# Tuning a nanobody against a NIPSNAP domain-containing protein

One aspartate stands out on our target, a NIPSNAP domain-containing protein. It sits on a helix, where it meets a lysine, an arginine and a tyrosine of the starting nanobody all at once. Around it lies a highly charged helical surface, and next to that a stretch of beta strand. All structures and binding effects described here are computed predictions, not measurements.

The target sequence: MITCVVHYKIDPDKLADFERFSRAWIYLVNKHKGQHHGYFLPSEGASDVALALFSFESLAAYEQYRTRFGKDKEFIAADKIRDESGCVIRYERTFMRPLLPNEVDGPPDGWQK

The starting nanobody, 118 residues long: QVQLVESGGGLVRPGGSLRLSCAASGSISSFDKMGWYRQAPGKQRELVARIYDSGIADYADSVKGRFTISRDNAKNAVYLQMNSLKPEDTAVYYCNAYLFDIIDYNYWGQGTQVTVSS

A model of the two together, with the target as the first chain:
């Protein structure tokens, strides 16, 4: 399993547009065999950054998902929110090995009492 | 490195037509998305038309039905056919190419002036 971590620089005046984009993208990742872990939006601190995490079985599965970007009408509609509003200034991706809460079944060894 | 060079701009009367061309240079023969933006004096740059490597195209409401975007992957070129031009279409038109990778790569041309005036 591999997790795509997306670091966004956003326009804080266009946060509502970014939320519409983010909601659409969560749906699309889940529909196309991914597991979205959420978007994390500004609250306290910097007003112009956001984070998104989603996983696929492998980089090969991610690349198959990616091929739909220019072919699927729903991806094209979601991407239009971004292009028309200008809510995303830039983004960067890293791919990481996940350690998710559902992989933890209890206290660490030696913690029980 | 990718360079984009626009051509085909000029002066035209209302109701006229122009065809903009954008030639890409460099080693990349395809982009995930290419498009045209425009900027009138004192205004923000706005999306006009975009086309994906699949051939699917989309347009701003203000130009829908009048403008047609197309691409030729073999020539690394994108075109904008502009019909029924209005004074409101007066702007500098910029070609944009987008490559979806670890970071987003956006490439911009230098722009070509389109002036619609009687």
């Amino acid at each position: 399993m591999i997790t795509c971590v997306v670091h966004y620089k956003i326009d804080p005046d266009k946060l509502a547009d970014f939320e519409r984009f983010s909601r659409a993208w969560i749906y699309l990742v889940n529909k196309h065999k991914g597991q979205h872990h959420g978007y994390f939006l500004p609250s306290e601190g910097a007003s112009d950054v956001a984070l998104a995490l989603f996983s696929f079985e492998s980089l090969a599965a991610y690349e198959q998902y990616r091929t739909r970007f220019g072919k699927d009408k729903e991806f094209i509609a979601a991407d239009k929110i971004r292009d028309e509003s200008g809510c995303v200034i830039r983004y960067e991706r890293t791919f990481m090995r996940p350690l998710l809460p559902n992989e933890v079944d209890g206290p660490p060894d030696g913690w029980q009492k | 490195q990718v360079q984009l060079v626009e051509s085909g701009g000029g002066l035209v009367r209302p109701g006229g037509s122009l065809r903009l061309s954008c030639a890409a240079s460099g080693s990349i023969s395809s982009f995930d998305k290419m498009g045209w933006y425009r900027q009138a004096p004192g205004k923000q740059r706005e999306l006009v038309a975009r086309i994906y490597d699949s051939g699917i195209a989309d347009y701003a409401d203000s130009v829908k039905g009048r403008f047609t975007i197309s691409r030729d992957n073999a020539k690394n070129a994108v075109y904008l056919q502009m019909n029924s031009l209005k004074p409101e279409d007066t702007a500098v038109y910029y070609c944009n190419a987008y490559l979806f990778d670890i970071i987003d790569y956006n490439y911009w041309g230098q722009g070509t002036q389109v002036t619609v005036s009687s």

Residues are numbered sequentially along each chain, not by an antibody scheme. The aspartate is the target's Asp79, and its partners are the binder's Lys33 in the CDR1 loop and Arg50 and Tyr52 in CDR2. The third loop, CDR3, reaches the target's strand at Tyr91 and Arg93. Each trial mutates the best design so far and is judged against it.

1. How does Ile102Leu alter the interaction, given that this CDR3 isoleucine shares a backbone hydrogen bond with the target's Arg93? The predicted interaction is diminished, so isoleucine stays. Leucine rests against the target's Phe95, but the backbone bond disappears, as does the salt bridge from binder Asp32 to target Arg66. Moving the side chain's branch point may shift the loop away from its pairing with the strand.

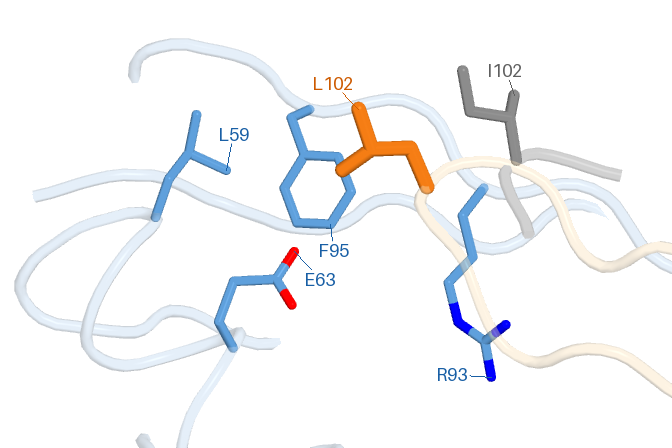
Ile102Leu, with the old side chain in gray, the new one in orange, and target residues Leu59, Glu63, Arg93 and Phe95 in blue. Each close-up shows one of several predicted models, with close polar atoms joined by dashes; some don't hold up in repeat predictions, and the text doesn't count them.

2. Next door in CDR3, Asp101 makes a backbone hydrogen bond to the target's Arg93. What is the predicted effect of Asp101Gly on binding? Neutral, and the mutation is not kept. Glycine only grazes the target's Tyr62 and Arg66. That arginine trades its salt bridge with binder Asp32 for one with binder Asp104, so gains and losses may roughly cancel.

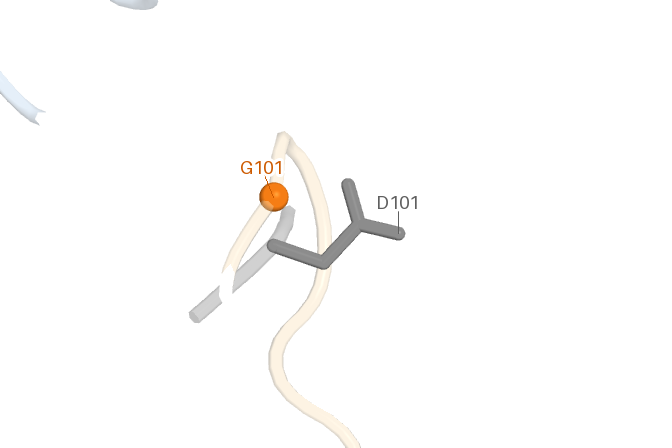
Asp101Gly, with the old binder laid onto the new pose and no target residue close enough to draw.

3. Does Ile103Trp, which enlarges a CDR3 residue that only brushes the target's Tyr91 and Glu92, favor or disfavor binding? It is predicted to do neither, and isoleucine remains. Tryptophan lies against target Glu92, while binder Phe100 loses its packing on target Tyr91. The larger ring seems to buy one contact at the price of another.

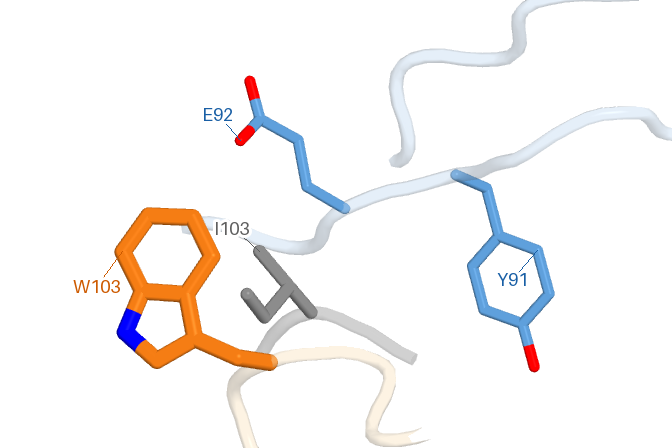
Ile103Trp beside the target's Tyr91 and Glu92.

4. In CDR2, Ser54 hydrogen-bonds to the backbone of the target's Gly70. If we introduce Ser54His, should we expect the binder to improve? No, expect a steep decline, so serine stays. The variant cannot be placed reliably on the target, which leaves no new contacts to read. Plausibly, a small hydroxyl fits against this target loop where a bulky ring cannot.

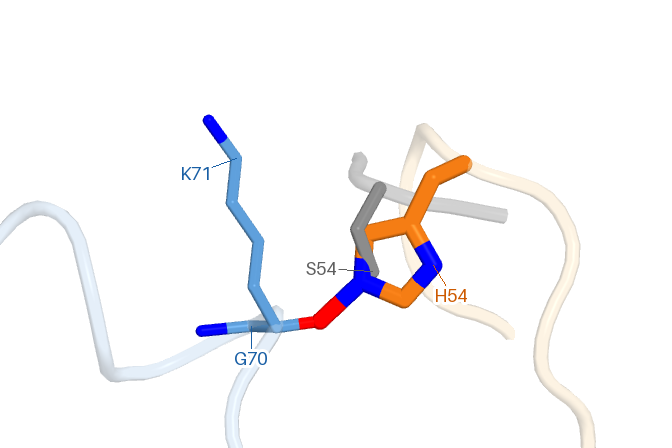
Ser54His with the target's Gly70 and Lys71.

5. Asp104 in CDR3 leans on the target's Tyr91 and hydrogen-bonds to its backbone. What does Asp104Met do to the interaction? The modelled interaction is enhanced, and this becomes the best design so far. Methionine packs against the target's Val88, Arg90 and Tyr91 and pairs backbone to backbone with Tyr91, to which binder Asp101 also gains a backbone bond. A flexible, nonpolar side chain probably lies along this strand more comfortably than a short, charged one.

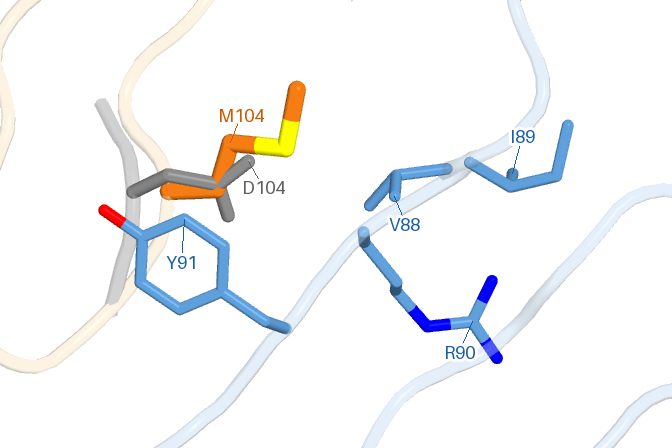
Asp104Met alongside the target's Val88, Ile89, Arg90 and Tyr91.

6. The binder's Ile102 now packs against the target's Arg93 as well as bonding to its backbone. What effect is Ile102Arg predicted to have on binding? Neutral, so it is set aside. Arginine gives up the packing but preserves the backbone bond, which suggests that the main chain matters more here than the side chain.

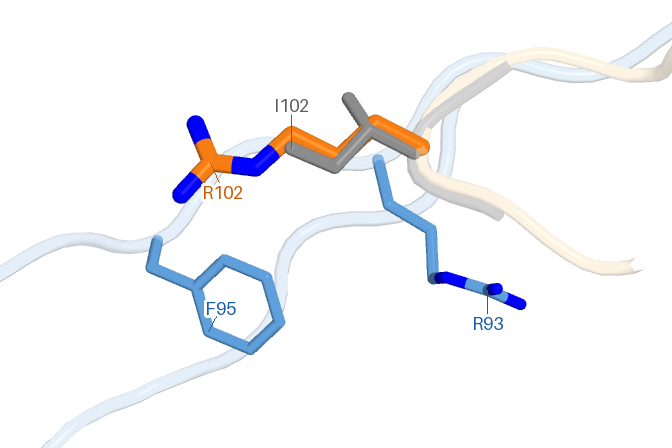
Ile102Arg near the target's Arg93 and Phe95.

7. Tyr52 in CDR2 sits against the target's Gly70 and Ile76 and hydrogen-bonds to Asp79. Does removing its hydroxyl with Tyr52Phe help or hurt binding? Neither, by prediction, and the best design so far is unchanged. Phenylalanine keeps both packing contacts without the hydrogen bond. The ring appears to do most of the work, perhaps because target Asp79 has charged partners on the binder already.

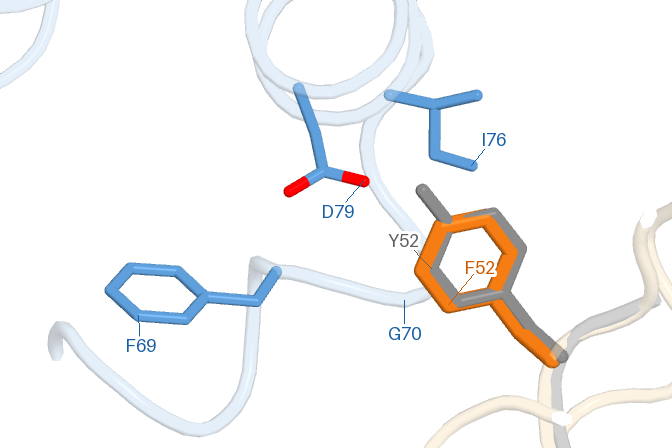
Tyr52Phe among the target's Phe69, Gly70, Ile76 and Asp79.

8. Asp32 in CDR1 pairs with the target's Arg66 in the starting design but has no stable contact in the best design so far. Should we expect an improvement from Asp32Asn? No, expect a large decline, and the aspartate is retained. Asparagine finds no lasting partner either, and binder Asp101 loses its backbone bond to target Tyr91. The contacts hardly explain so large a drop, though the negative charge may attract the target's Arg66 from a distance.

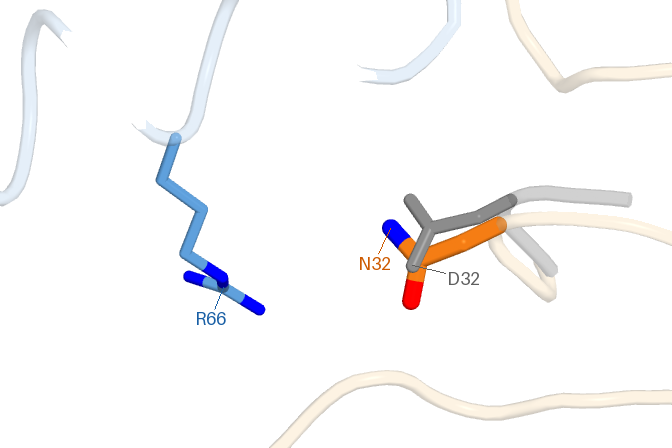
Asp32Asn and the target's Arg66.

9. Tyr98 in CDR3 also lacks a consistent target contact at this stage. How does Tyr98Asp change the interaction? The computed interaction is greatly diminished, and the mutation is dropped. Aspartate forms a salt bridge with the target's Arg82 but also sits near the target's negative Asp83, and several contacts elsewhere vanish. Repulsion, loss of the large ring, or both may outweigh the new ion pair.

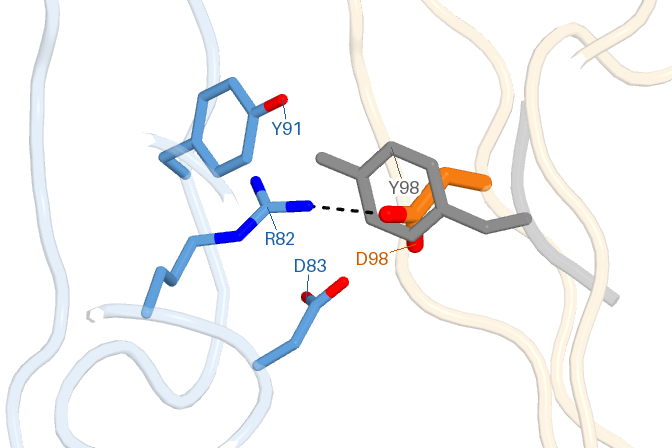
Tyr98Asp with the target's Arg82, Asp83 and Tyr91.

10. What is the predicted effect on binding of Tyr98His, which gives the same loosely engaged position a smaller ring? Negative, so tyrosine stays. Histidine makes only glancing contact with the target's Arg82 and Tyr91. Since both smaller replacements fare worse, tyrosine's bulk may fill space or support the loop in a way its direct contacts do not reveal.

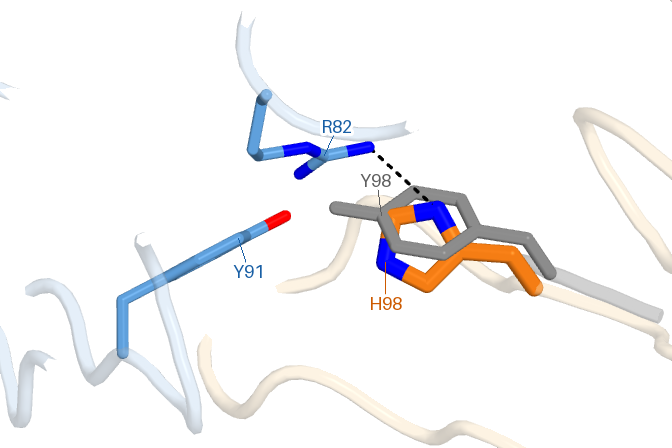
Tyr98His beside the target's Arg82 and Tyr91.

11. With Met104 in place, the binder's Asp101 makes its backbone hydrogen bond to the target's Tyr91. Does Asp101Gly favor or disfavor binding in this setting? It favors predicted binding and is carried forward. Glycine's backbone bonds to both Tyr91 and Arg93 of the target, and binder Tyr98 gains a hydrogen bond to target Arg82. The same mutation made no difference in trial 2, so glycine's flexibility seems to pay once Met104 holds the loop against the strand.

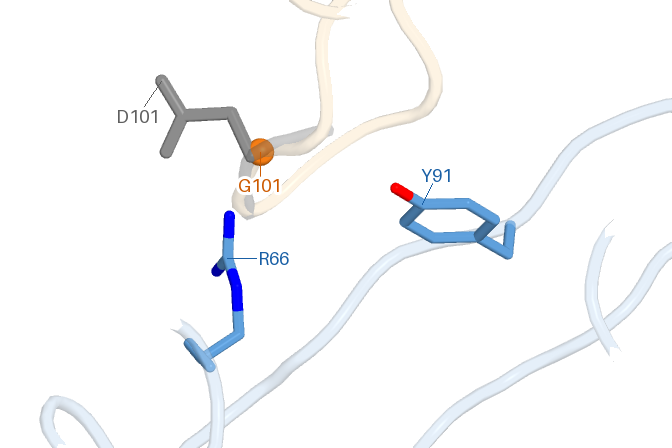
Asp101Gly with the target's Arg66 and Tyr91.

12. Phe100 in CDR3 now touches the target's Phe69 and Asp79 and makes a backbone hydrogen bond to Arg66. Would Phe100Tyr be expected to improve the binder? No, expect no meaningful change, and it is not adopted here. Tyrosine keeps the backbone bond and lies against target Arg66 and Phe69. Its hydroxyl adds no hydrogen bond to the target, which may be why the two rings perform alike.

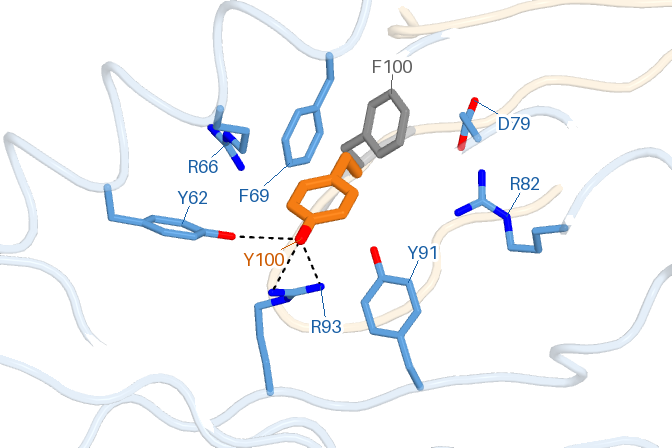
Phe100Tyr amid the target's Tyr62, Arg66, Phe69, Asp79, Arg82, Tyr91 and Arg93.

13. The binder's Ile102 still has both packing and a backbone bond with the target's Arg93. How does Ile102Arg alter the interaction now that glycine is its neighbor? It leaves the predicted interaction essentially unaltered and is again passed over. Arginine keeps both contacts this time, consistent with a position that tolerates different side chains as long as the backbone stays paired.

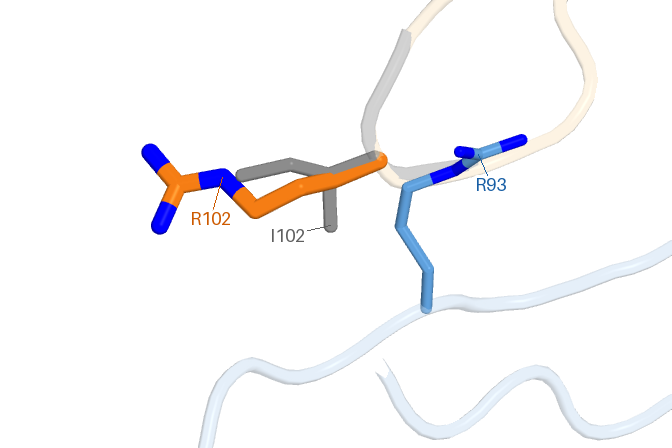
Ile102Arg next to the target's Arg93.

14. In CDR2, Tyr52 contacts the target's Gly70, Ile76 and Asp79, and Asp58 rests on target Lys80. In CDR3, Phe100 meets the target's Arg66, Phe69 and Asp79. What is the predicted effect of Tyr52Phe + Asp58Glu + Phe100Met on binding? Strongly negative, and the set is discarded. Phe52 keeps its ring contacts, Glu58 moves to target Ile76, and Met100 keeps the backbone bond but trades its packing partners for target Tyr91. Tyr52Phe alone was harmless earlier, so suspicion falls on the longer acid or the lost ring at 100, which this trial cannot separate.

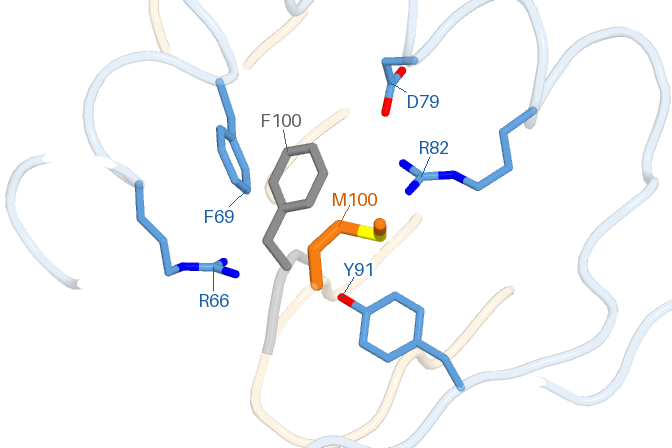
Phe100Met, one of the three mutations, with the target's Arg66, Phe69, Asp79, Arg82 and Tyr91.

15. The binder's Met104 lies along the target's Val88, Arg90 and Tyr91, sharing a backbone bond with the last. Does Met104Phe favor or disfavor binding? It is predicted to disfavor binding heavily, so methionine stays. Phenylalanine still touches target Arg90 and Tyr91 but loses Val88 and the backbone bond. Being nonpolar is apparently not enough, and a rigid ring may hold the two backbones apart.

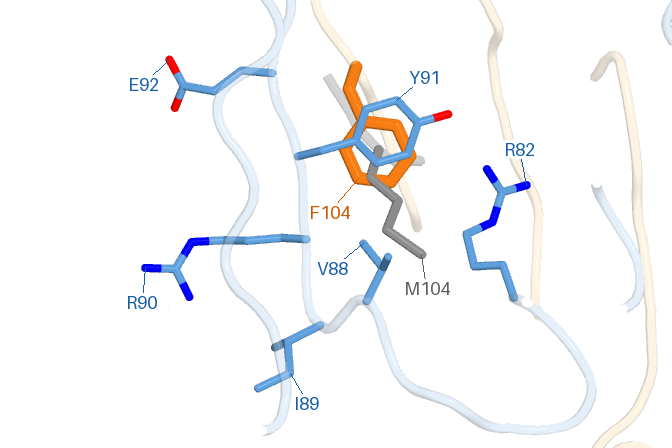
Met104Phe against the target's Arg82, Val88, Ile89, Arg90, Tyr91 and Glu92.

16. The binder's Tyr52 and Phe100 both touch the target's Asp79, among other residues, while Ile102 lies against target Arg93. If we introduce Tyr52Phe + Phe100Tyr + Ile102Ala, should we expect a better binder? Yes, improvement is expected, and all three are kept. Phe52 holds on to target Gly70 and Ile76, Tyr100 packs against target Arg66, Phe69 and Tyr91, and Ala102 retains the backbone bond to Arg93. The first two were neutral singly and alanine was never tried alone, so the credit belongs to the combination. A smaller side chain at 102 may let the nearby ring settle differently.

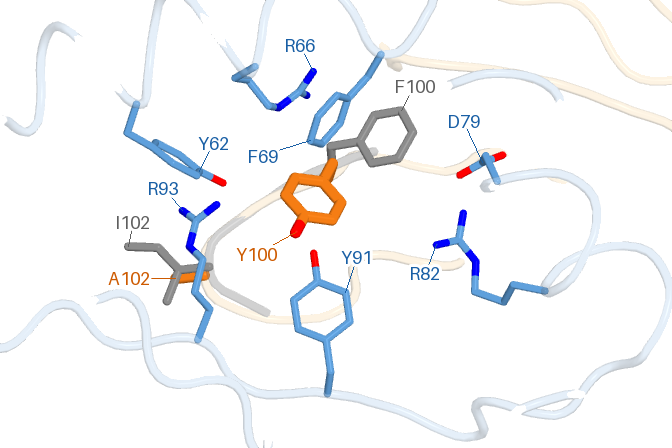
Phe100Tyr + Ile102Ala with the target's Tyr62, Arg66, Phe69, Asp79, Arg82, Tyr91 and Arg93.

17. The binder's Asp32 once more forms a salt bridge with target Arg66, while its Lys33 and Arg50 each pair with target Asp79 and Asp83. How does Asp32Trp + Lys33Gln + Arg50His alter the interaction? The predicted interaction is sharply diminished, and none of the three is kept. No dependable bound arrangement emerges. Removing so many charge pairs is the likely cause, though no single mutation can be blamed.

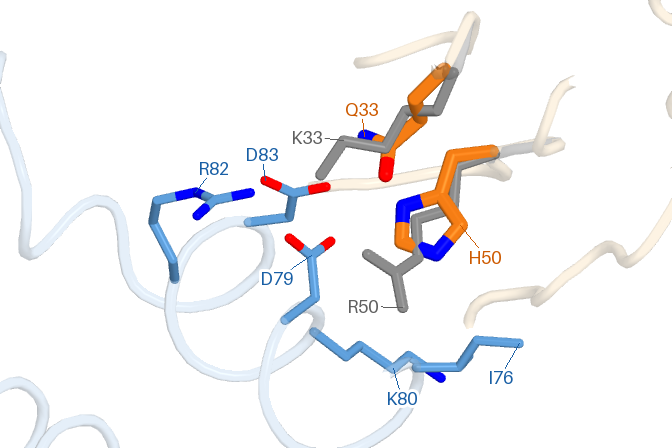
Arg50His + Lys33Gln, with the variant laid onto the earlier design's pose, near the target's Ile76, Asp79, Lys80, Arg82 and Asp83.

The best design overall comes from trial 16. It carries Tyr52Phe + Phe100Tyr + Asp101Gly + Ile102Ala + Asp104Met, and is predicted to be far better than the start, with a confidently modelled interface.

Its sequence: QVQLVESGGGLVRPGGSLRLSCAASGSISSFDKMGWYRQAPGKQRELVARIFDSGIADYADSVKGRFTISRDNAKNAVYLQMNSLKPEDTAVYYCNAYLYGAIMYNYWGQGTQVTVSS

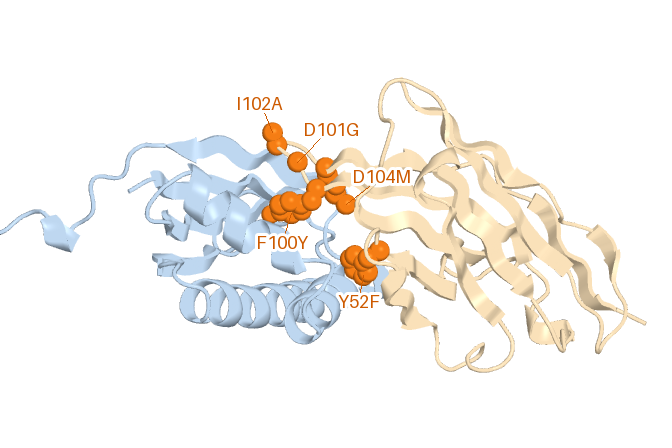
The whole final complex, with the target in pale blue, the binder in pale orange and the side chains that differ from the start as orange spheres.

So what does this target want from a binder? On its helices, the predictions favor complementary charges: the binder's Lys33 and Arg50 facing target Asp79 and Asp83, and binder aspartates at 32 and 58 facing target Arg66 and Lys80. They also favor an aromatic ring at 52 against target Ile76, with the hydroxyl optional, and a small serine at 54 beside target Gly70.

Along the strand, the predictions favor backbone hydrogen bonds from CDR3 to the target's Tyr91 and Arg93. That means a flexible, nonpolar methionine at 104, glycine at 101 to accompany it, and a residue at 102, such as alanine, that leaves the pairing intact. Tyrosine suits position 98, and either tyrosine or phenylalanine suits 100. The changes to avoid are histidine at 54, phenylalanine at 104, leucine at 102, smaller polar residues at 98, and stripping the charges that face the helices.